# Side-chain recognition in a minibinder designed against a DUF177 protein

The target was a DUF177 domain-containing protein from Thermodesulfobacteriota, possibly a single domain of a longer chain. Its site centred on a helix bearing both charged side chains and leucines, bordered by loops and by strands with aromatic residues.

Target sequence: MKQMPVQNADKKNIMLIETHVQVADIPEEGLFLNFEELAGLIGDLDEFSSVSHASGRLELHKSGAEVQISGWVRGKMNLSCDRCLASFAFPVDASFFYLLKPSKEFHREIEPDHEVTGDEIHVYWYEDGLIRAEELFREQILLQLPMRVLCREDCRGLCAGCGADLNREECRCQEVVNHGPFSALAGLKTIQN

Starting minibinder, 63 residues: SLYKRVRKIKGVYLQLAKRYGGDKEGIRAIIKILRLIAKHSKIPERKKEKEDAARELEKILKQ

Computed backbone of the complex, before any changes:
Amino acid sequence: MKQMPVQNADKKNIMLIETHVQVADIPEEGLFLNFEELAGLIGDLDEFSSVSHASGRLELHKSGAEVQISGWVRGKMNLSCDRCLASFAFPVDASFFYLLKPSKEFHREIEPDHEVTGDEIHVYWYEDGLIRAEELFREQILLQLPMRVLCREDCRGLCAGCGADLNREECRCQEVVNHGPFSALAGLKTIQN
Amino acid sequence: SLYKRVRKIKGVYLQLAKRYGGDKEGIRAIIKILRLIAKHSKIPERKKEKEDAARELEKILKQ
């Protein structure tokens, strides 16, 4: 006899039910999912980016084969600065709507002549009657990525010669070269350019 | 005229393109985001949608 894995007292305060939702199982009154921690479900975003902490919610309502999803995600990403490579935290705060349709119905041409009206509804597809919540959250988190991934706007980056983080220290290229036996002759009056 | 005929499937990234329109750095950033979303998608139609949008934005970069 297989037992229900979601029956436990330790998860009363956590509304994490499933990452994949069967469309057929969405109740008439709707399905409401709370996610206290999304980092494990989302995983890495790319080689240098990940979710450090995030929570979210999905509200799913079925109408025929179509599923309307509203939700939100809040938390932090770990990003790597494009100039100095330092890791830094970046906020995530998004609210979103999706209209999901079964993927079997149509293939859209490259430039369809149809328009979506002024309300920004994301029309997406589900396959095999399955909705993958982590894909929706991953997309919304990725849409929060900044145009330029900088730890700060005035980041100085790395020295091309020695790799020094110019935000924290001076370039060492001249210092390394001048550490030979003649460094004492340079004295305090010699300043490296 | 290209953006007049493109279906507004993903308003947020189209809004990002409009916000940074003409700025090649902004358009490159949006292309990167679209390709990251496509890379992680397991739904062919969603992947194709994002890849097609990125390809159209690349054409703008080459003008």
């Amino acid at each position: 006899m297989k037992q229900m894995p979601v029956q436990n007292a330790d998860k009363k305060n956590i509304m994490l039910i499933e990452t994949h939702v069967q469309v057929a199982d969405i109740p008439e009154e709707g399905l409401f999912l709370n996610f206290e921690e999304l980092a494990g479900l989302i995983g890495d975003l790319d080689e240098f980016s990940s979710v450090s902490h995030a929570s979210g919610r999905l509200e799913l309502h079925k109408s025929g084969a179509e599923v309307q999803i509203s939700g939100w995600v809040r938390g932090k990403m770990n990003l790597s600065c494009d100039r100095c490579l330092a890791s830094f935290a970046f906020p995530v705060d998004a609210s979103f709507f999706y209209l999901l349709k079964p993927s079997k119905e149509f293939h859209r041409e490259i430039e369809p002549d149809h328009e979506v009206t002024g309300d920004e509804i994301h029309v997406y597809w589900y396959e095999d009657g399955l909705i993958r919540a982590e894909e929706l959250f991953r997309e919304q988190i990725l849409l929060q990525l900044p145009m330029r991934v900088l730890c700060r706007e005035d980041c100085r980056g790395l020295c091309a010669g020695c790799g020094a983080d110019l935000n924290r220290e001076e370039c060492r290229c001249q210092e390394v070269v001048n550490h030979g036996p003649f460094s004492a002759l340079a004295g305090l009056k010699t300043i490296q350019n | 005229s290209l953006y007049k005929r493109v279906r507004k499937i993903k308003g947020v990234y189209l809004q990002l393109a409009k916000r940074y329109g003409g700025d090649k750095e902004g358009i490159r950033a949006i292309i990167k985001i679209l390709r990251l979303i496509a890379k992680h998608s397991k739904i062919p139609e969603r992947k194709k949608e994002k890849e097609d949008a990125a390809r159209e934005l690349e054409k703008i970069l080459k003008q």

At the start, the binder's third helix laid Ile33, Leu36 and Ile37 against target Leu142, while its fourth helix paired Arg46 and Lys50 with target Glu135 and Glu139. A script chose the changes, applying each set to the running best. Structures and outcomes were computed, not measured, with every effect resting on how a structure prediction model rated the interface.

## 1. p.Arg7Phe + p.Lys10Arg

The candidate p.Arg7Phe + p.Lys10Arg scored level with the starting design, which remained the running best. Neither original residue had touched the target consistently. Binder Phe7 now met target Val116, and binder Arg10 lay against target Ile110 and the similarly charged Arg108. Binder Ser41 and Lys50 lost their hydrogen bonds to target Glu135 and Tyr124, so gains and losses may have cancelled.

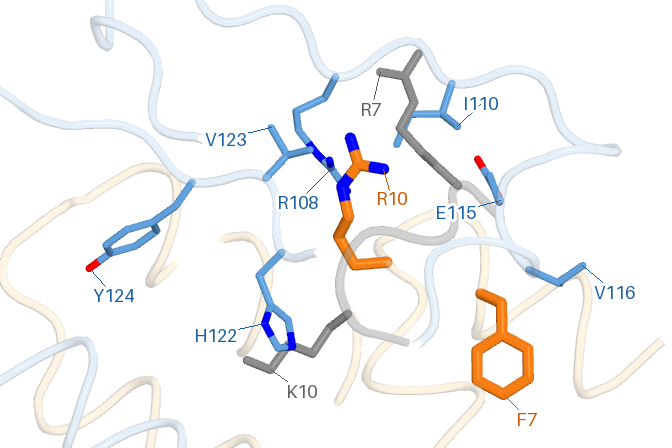
The changes p.Arg7Phe + p.Lys10Arg near target Arg108, Ile110 and Val116, with old side chains gray, new ones orange and target residues blue. These views use one predicted model apiece and draw its polar contacts as dashes; the discussion ignores those that don't recur across predictions.

## 2. p.Arg7Lys + p.Ile37Leu

With p.Arg7Lys + p.Ile37Leu, predicted binding was essentially unchanged, and neither change was kept. Binder position 7, in the first helix, still had no regular partner. Binder Leu37 covered target Glu139 and Leu142 as isoleucine had, suggesting that either isomer could fill this space. Elsewhere, binder Ile33 left target Leu143, and binder Lys50 lost its polar links to target Tyr124 and Glu139.

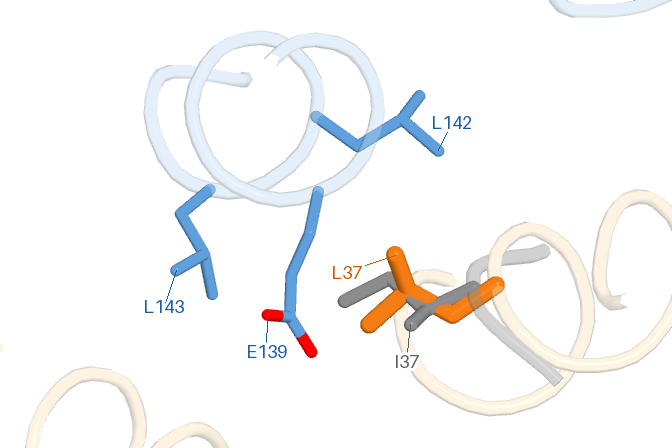
The change p.Ile37Leu beside target Glu139, Leu142 and Leu143.

## 3. p.Ala29Gly + p.Ile37Asn

The pair p.Ala29Gly + p.Ile37Asn ranked lower than the running best and was dropped. Binder Ala29 had touched target Met147, and binder Ile37 target Glu139 and Leu142, but the new candidate could not be placed reliably. Glycine tends to loosen a helix, and asparagine is a polar substitute for a hydrocarbon side chain. Either could have been responsible.

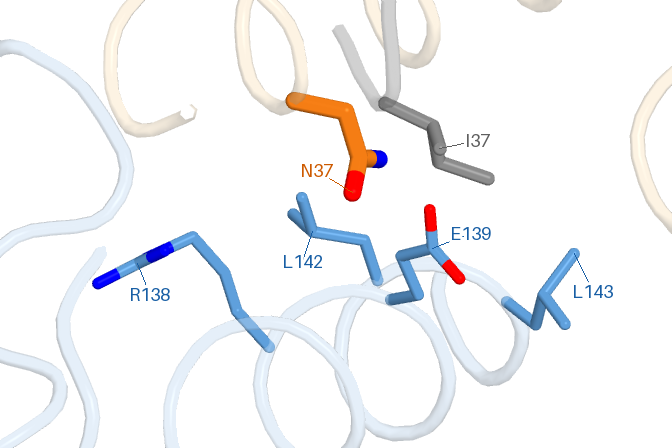
The change p.Ile37Asn with target Arg138, Glu139, Leu142 and Leu143.

## 4. p.Lys42Ile

The change p.Lys42Ile brought neither a predicted gain nor a loss and was set aside. Binder Lys42, in the loop between the third and fourth helices, had hydrogen-bonded to target Glu135 through its backbone. Isoleucine preserved that bond and leaned on target Arg132 and Glu135, while binder Ser41 lost its own bond to that glutamate. A main-chain bond can survive a new side chain, which may explain the tolerance.

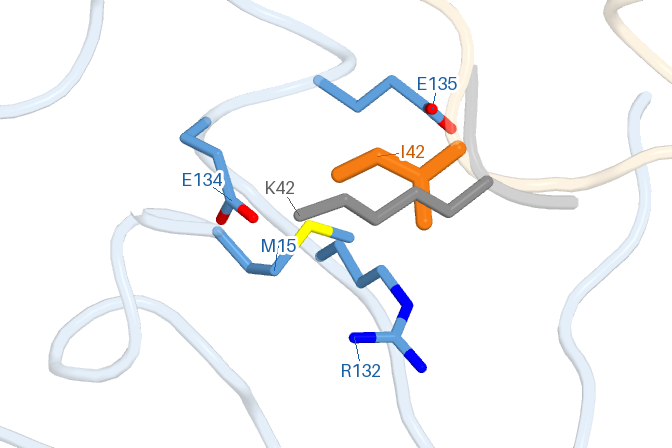
The change p.Lys42Ile near target Arg132, Glu134 and Glu135.

## 5. p.Arg7Lys

Alone, p.Arg7Lys ranked alongside the starting design, which stayed in place. Neither basic side chain made a lasting contact from the first helix. Binder Gln15 acquired a hydrogen bond to target His122, and binder Lys18 a salt bridge to target Asp119, without evident benefit.

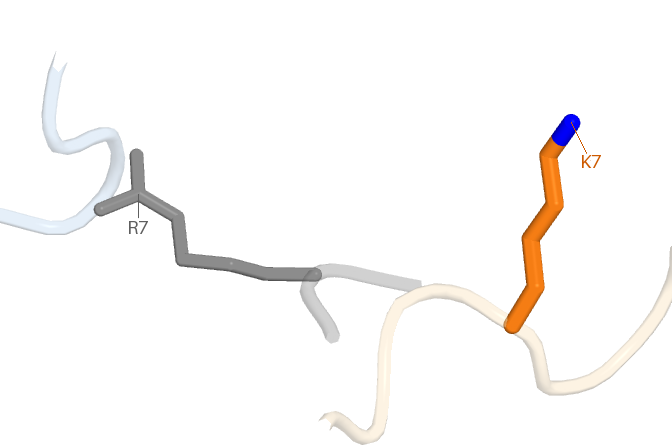
The change p.Arg7Lys, with the old binder superimposed on the new pose and no target residue near enough to draw.

## 6. p.Val12Ile + p.Lys42Glu

The combination p.Val12Ile + p.Lys42Glu scored above the starting design and became the running best. In the binder's first loop, Val12 had rested on target Leu143, whereas Ile12 met target His122. Binder Glu42 kept the backbone bond to target Glu135 and formed a salt bridge with target Arg132, although it also approached the target's acidic Glu134 and Glu135. Binder Ser41 lost its hydrogen bond. Either the altered packing or the new charge pair might have helped, and this candidate could not separate them.

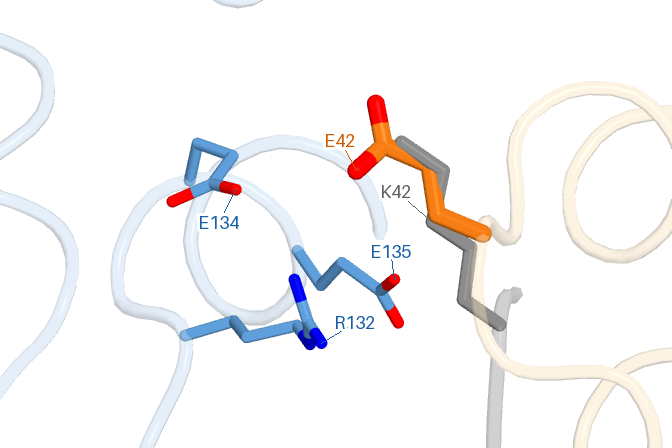
The change p.Lys42Glu among target Arg132, Glu134 and Glu135.

## 7. p.Tyr20Met + p.Ile37Phe

Introducing p.Tyr20Met + p.Ile37Phe produced a large predicted loss, and both changes were discarded. Binder Tyr20, in the second helix, had touched target Met147 and hydrogen-bonded to the backbone of target Leu145, and methionine lacks its hydroxyl. At binder position 37, a phenyl ring may have been too bulky beside target Glu139 and Leu142. No dependable arrangement of the complex emerged to test either explanation.

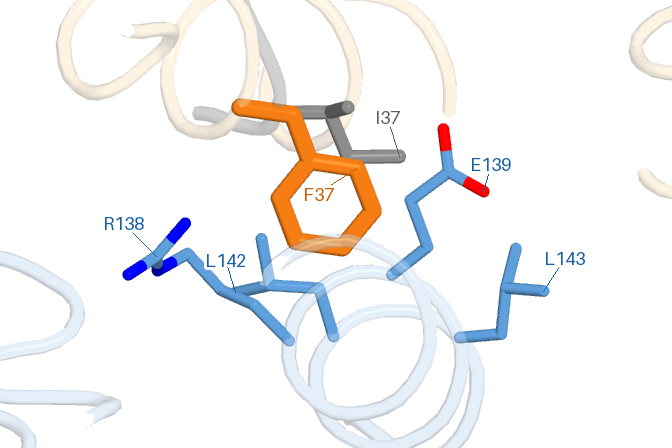
The change p.Ile37Phe, overlaid on the earlier design's pose, with target Glu139, Leu142 and Leu143.

## 8. p.Tyr13Pro + p.Leu14Lys

The candidate p.Tyr13Pro + p.Leu14Lys ranked far higher and took over as the running best. Binder Tyr13 had lacked a stable contact, but Pro13, just before the second helix, settled on target Leu143. Binder Leu14 had only grazed target Asp119, whereas Lys14 lay against it.

The binder also shifted. Its Gln15 reached target Leu143 and its Tyr20 bonded to the backbone of target Met147, while its Ile12, Arg19 and His40 stopped packing against target His122, Gln144 and Leu45, respectively. Proline may have stiffened the loop in a useful shape, and lysine plausibly suited an acidic neighbour better than leucine, but the predicted gain belonged to the pair.

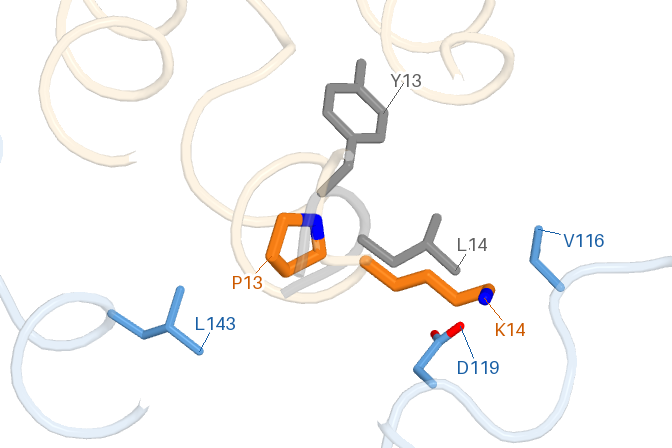
The changes p.Tyr13Pro + p.Leu14Lys with target Val116, Asp119 and Leu143.

## 9. p.Lys14Glu + p.Leu36Val

Together, p.Lys14Glu + p.Leu36Val were predicted to impair binding severely and were not retained. The binder's position became uncertain, leaving only the old contacts as a guide. Binder Glu14 would have brought a negative charge toward target Asp119, and the shorter Val36 might not have spanned target Asp46 and Leu142 as leucine had.

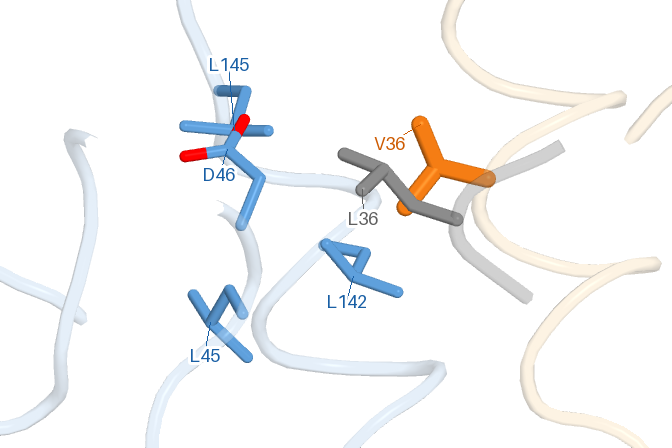
The change p.Leu36Val near target Leu45, Asp46, Leu142 and Leu145.

## 10. p.Leu36Tyr + p.Glu42Pro

The pair p.Leu36Tyr + p.Glu42Pro scored far below the running best and was abandoned. Here too, the modelled placement was unreliable. Tyrosine could have crowded the space that binder Leu36 occupied against target Asp46 and Leu142. Proline, which has no backbone amide hydrogen, could have distorted the binder loop or broken its bond to target Glu135.

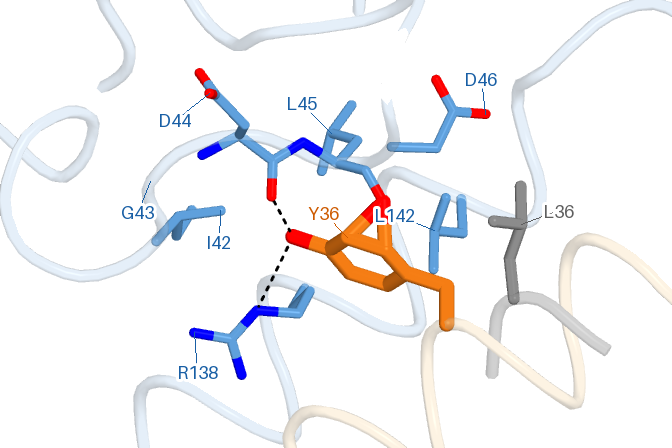
The change p.Leu36Tyr with target Leu45, Asp46, Arg138 and Leu142.

## 11. p.Arg19Lys

After p.Arg19Lys, the ranking hardly moved, so arginine stayed. From the second helix, binder Arg19 had donated a hydrogen bond to the backbone of target Leu143, while the shorter lysine found no persistent partner. That bond apparently contributed little.

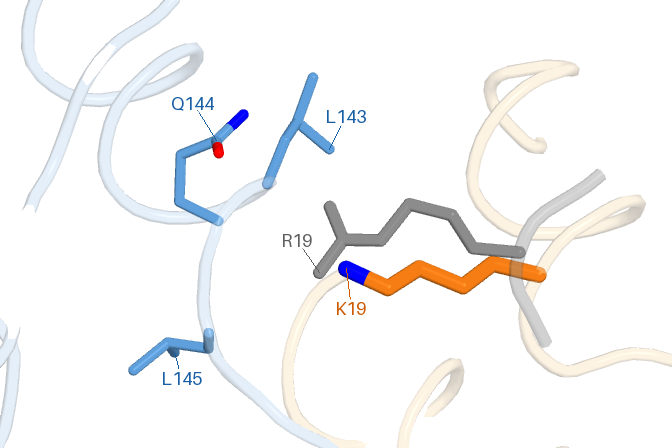
The change p.Arg19Lys beside target Leu143, Gln144 and Leu145.

## 12. p.Leu16Phe + p.Glu42Arg

The candidate p.Leu16Phe + p.Glu42Arg was a far poorer predicted binder and was rejected. Binder Phe16, in the second helix, touched target Leu143 as leucine had. However, binder Gln15 left that residue, and binder Arg19 and Tyr20 lost their bonds to the backbone of target Leu143 and Leu145. Binder Ile37 and His40 gained contacts with target Leu143 and Leu45.

Binder Arg42 retained the backbone bond to target Glu135 but faced target Arg132 with a like charge in place of a salt bridge. Crowding by the ring, charge repulsion or both could have accounted for the result.

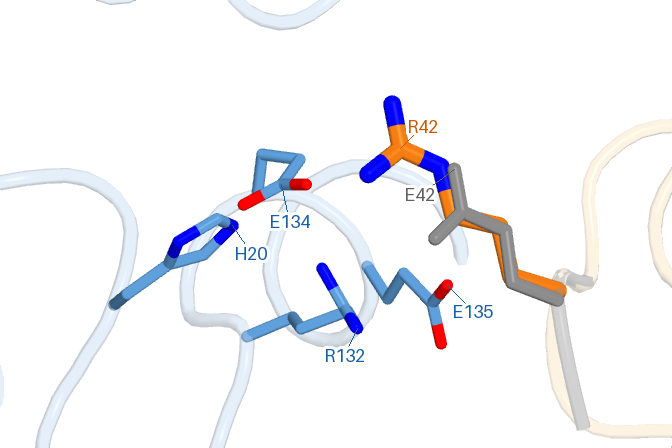
The change p.Glu42Arg near target Arg132, Glu134 and Glu135.

## 13. p.Arg7Leu + p.Glu42Tyr

Combining p.Arg7Leu + p.Glu42Tyr gave a comparable predicted binder, leaving the running best unchanged. Binder position 7 remained unengaged. Binder Tyr42 lay against target Arg132 and kept the backbone bond to target Glu135, but could not form glutamate's salt bridge. That bridge may have been dispensable, or a new one between binder Lys18 and target Glu115 may have compensated.

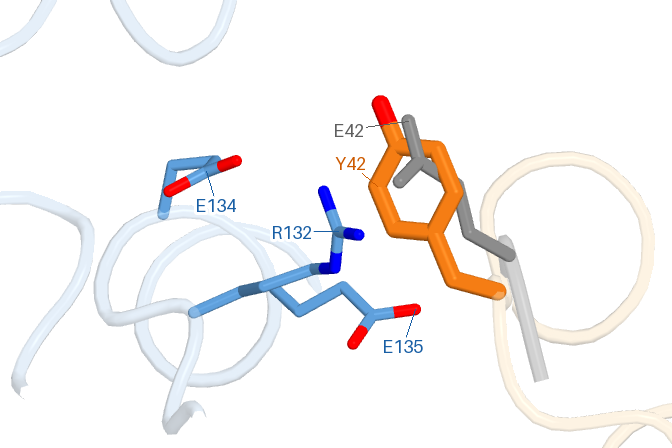
The change p.Glu42Tyr with target Arg132, Glu134 and Glu135.

## 14. p.Glu45Ala + p.Glu49Val

The changes p.Glu45Ala + p.Glu49Val scored on a par with the running best and were not carried forward. In the binder's fourth helix, Glu45 had no settled contact and Glu49 only brushed target Trp125. Their replacements met target Phe106 and Trp125, respectively, and binder Ile33 reached target Leu143. Nonpolar side chains generally suit aromatic surfaces, so the contacts did not explain the lack of a predicted gain.

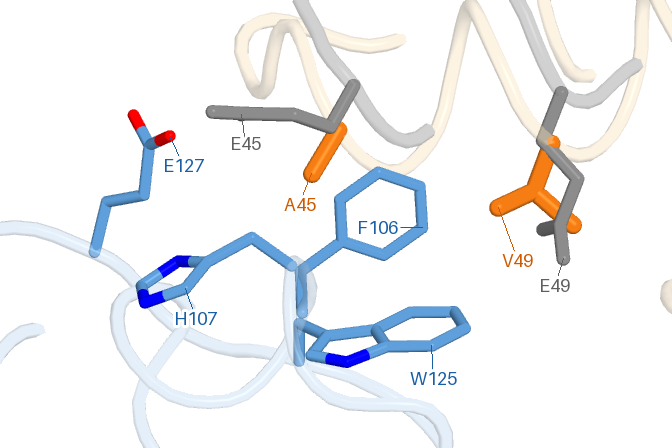
The changes p.Glu45Ala + p.Glu49Val near target Phe106 and Trp125.

## 15. p.Ala29Phe

The change p.Ala29Phe was predicted to improve binding and entered the running best. In the third helix, binder Ala29 had reached only target Met147, whereas the phenyl ring extended across target Leu145, Pro146 and Met147. Binder Arg19 and Tyr20 lost their hydrogen bonds to the target backbone. Because this change came alone, the effect could be assigned to it, and broader coverage of the nonpolar loop probably outweighed the lost bonds.

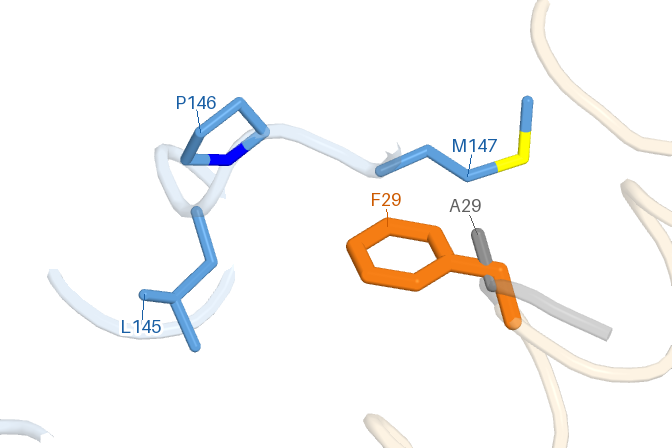
The change p.Ala29Phe beside target Leu145, Pro146 and Met147.

## 16. p.Leu36Ile

With p.Leu36Ile, the design ranked lower, and leucine was retained. Binder Leu36 had touched both target Asp46 and Leu142, but isoleucine kept only the latter. Binder Glu42 also came close to the like charge of target Glu134. Since the isomers are equal in size, shape was the likely cause: branching next to the backbone alters reach and suits a helix less well. This agreed with the predicted losses for valine and tyrosine here, although each of those had accompanied another change.

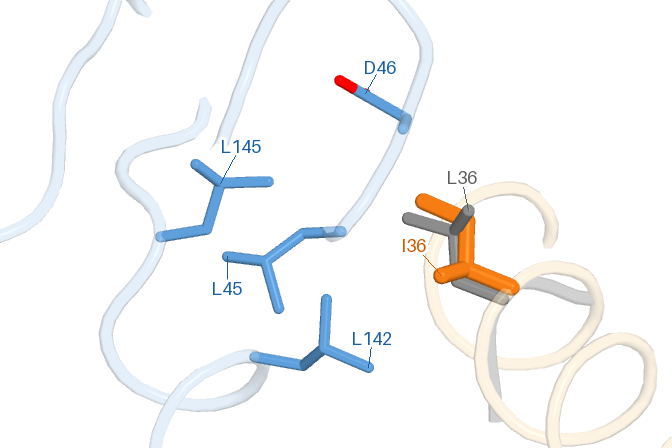
The change p.Leu36Ile with target Leu45, Asp46, Leu142 and Leu145.

## 17. p.Glu42Lys

The reversion p.Glu42Lys scored about even with the running best, which kept its glutamate. Binder Lys42 gave up the salt bridge to target Arg132 but preserved the backbone bond to target Glu135, and binder Lys50 gained a bridge to target Glu139. A negative charge at binder position 42 thus seemed unnecessary. This hinted that p.Val12Ile had mattered in candidate 6, although the pose had since shifted and that change was never tested alone.

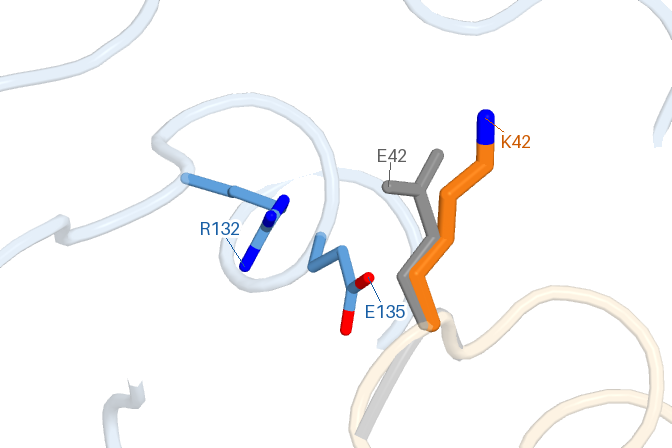
The change p.Glu42Lys near target Arg132 and Glu135.

## The resulting design

Candidate 15 was the best overall. It carried p.Val12Ile + p.Tyr13Pro + p.Leu14Lys + p.Ala29Phe + p.Lys42Glu, ranked far higher than the start and had a confidently predicted interface.

Final sequence: SLYKRVRKIKGIPKQLAKRYGGDKEGIRFIIKILRLIAKHSEIPERKKEKEDAARELEKILKQ

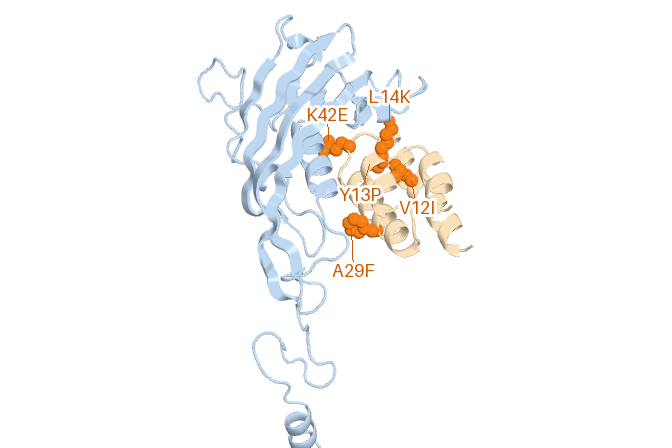
The whole final complex, with the target pale blue, the binder pale orange and side chains differing from the start as orange spheres.

## What the predictions favored

The predictions favored nonpolar coverage of the target from Leu142 to Met147. On the binder's third helix, the clearest preferences were phenylalanine over alanine at 29 and leucine over isoleucine at 36. Binder Ile33 continued this face, and position 37 accepted isoleucine or leucine. Binder Pro13, Gln15 and Leu16 gathered around target Leu143, with binder Tyr20 on target Met147. Proline at binder position 13 and lysine at 14, near target Asp119 and Glu120, were strongly favored as a pair.

Around this core, binder Glu25, Lys32 and Arg46 formed salt bridges with target Arg148, Asp46 and Glu139, though none was varied. Binder position 42 held target Glu135 through its backbone and tolerated lysine, isoleucine, glutamate or tyrosine. Added contacts from binder positions 7, 10, 45 and 49 brought no predicted gain.

Besides isoleucine at 36, the predictions argued against these binder pairs: Gly29 with Asn37, Met20 with Phe37, Glu14 with Val36, Tyr36 with Pro42, and Phe16 with Arg42. Although individual blame remained unresolved, the pattern favored keeping medium-sized aliphatic side chains against the target's helical leucines and placing aromatic bulk over its Leu145 to Met147 loop.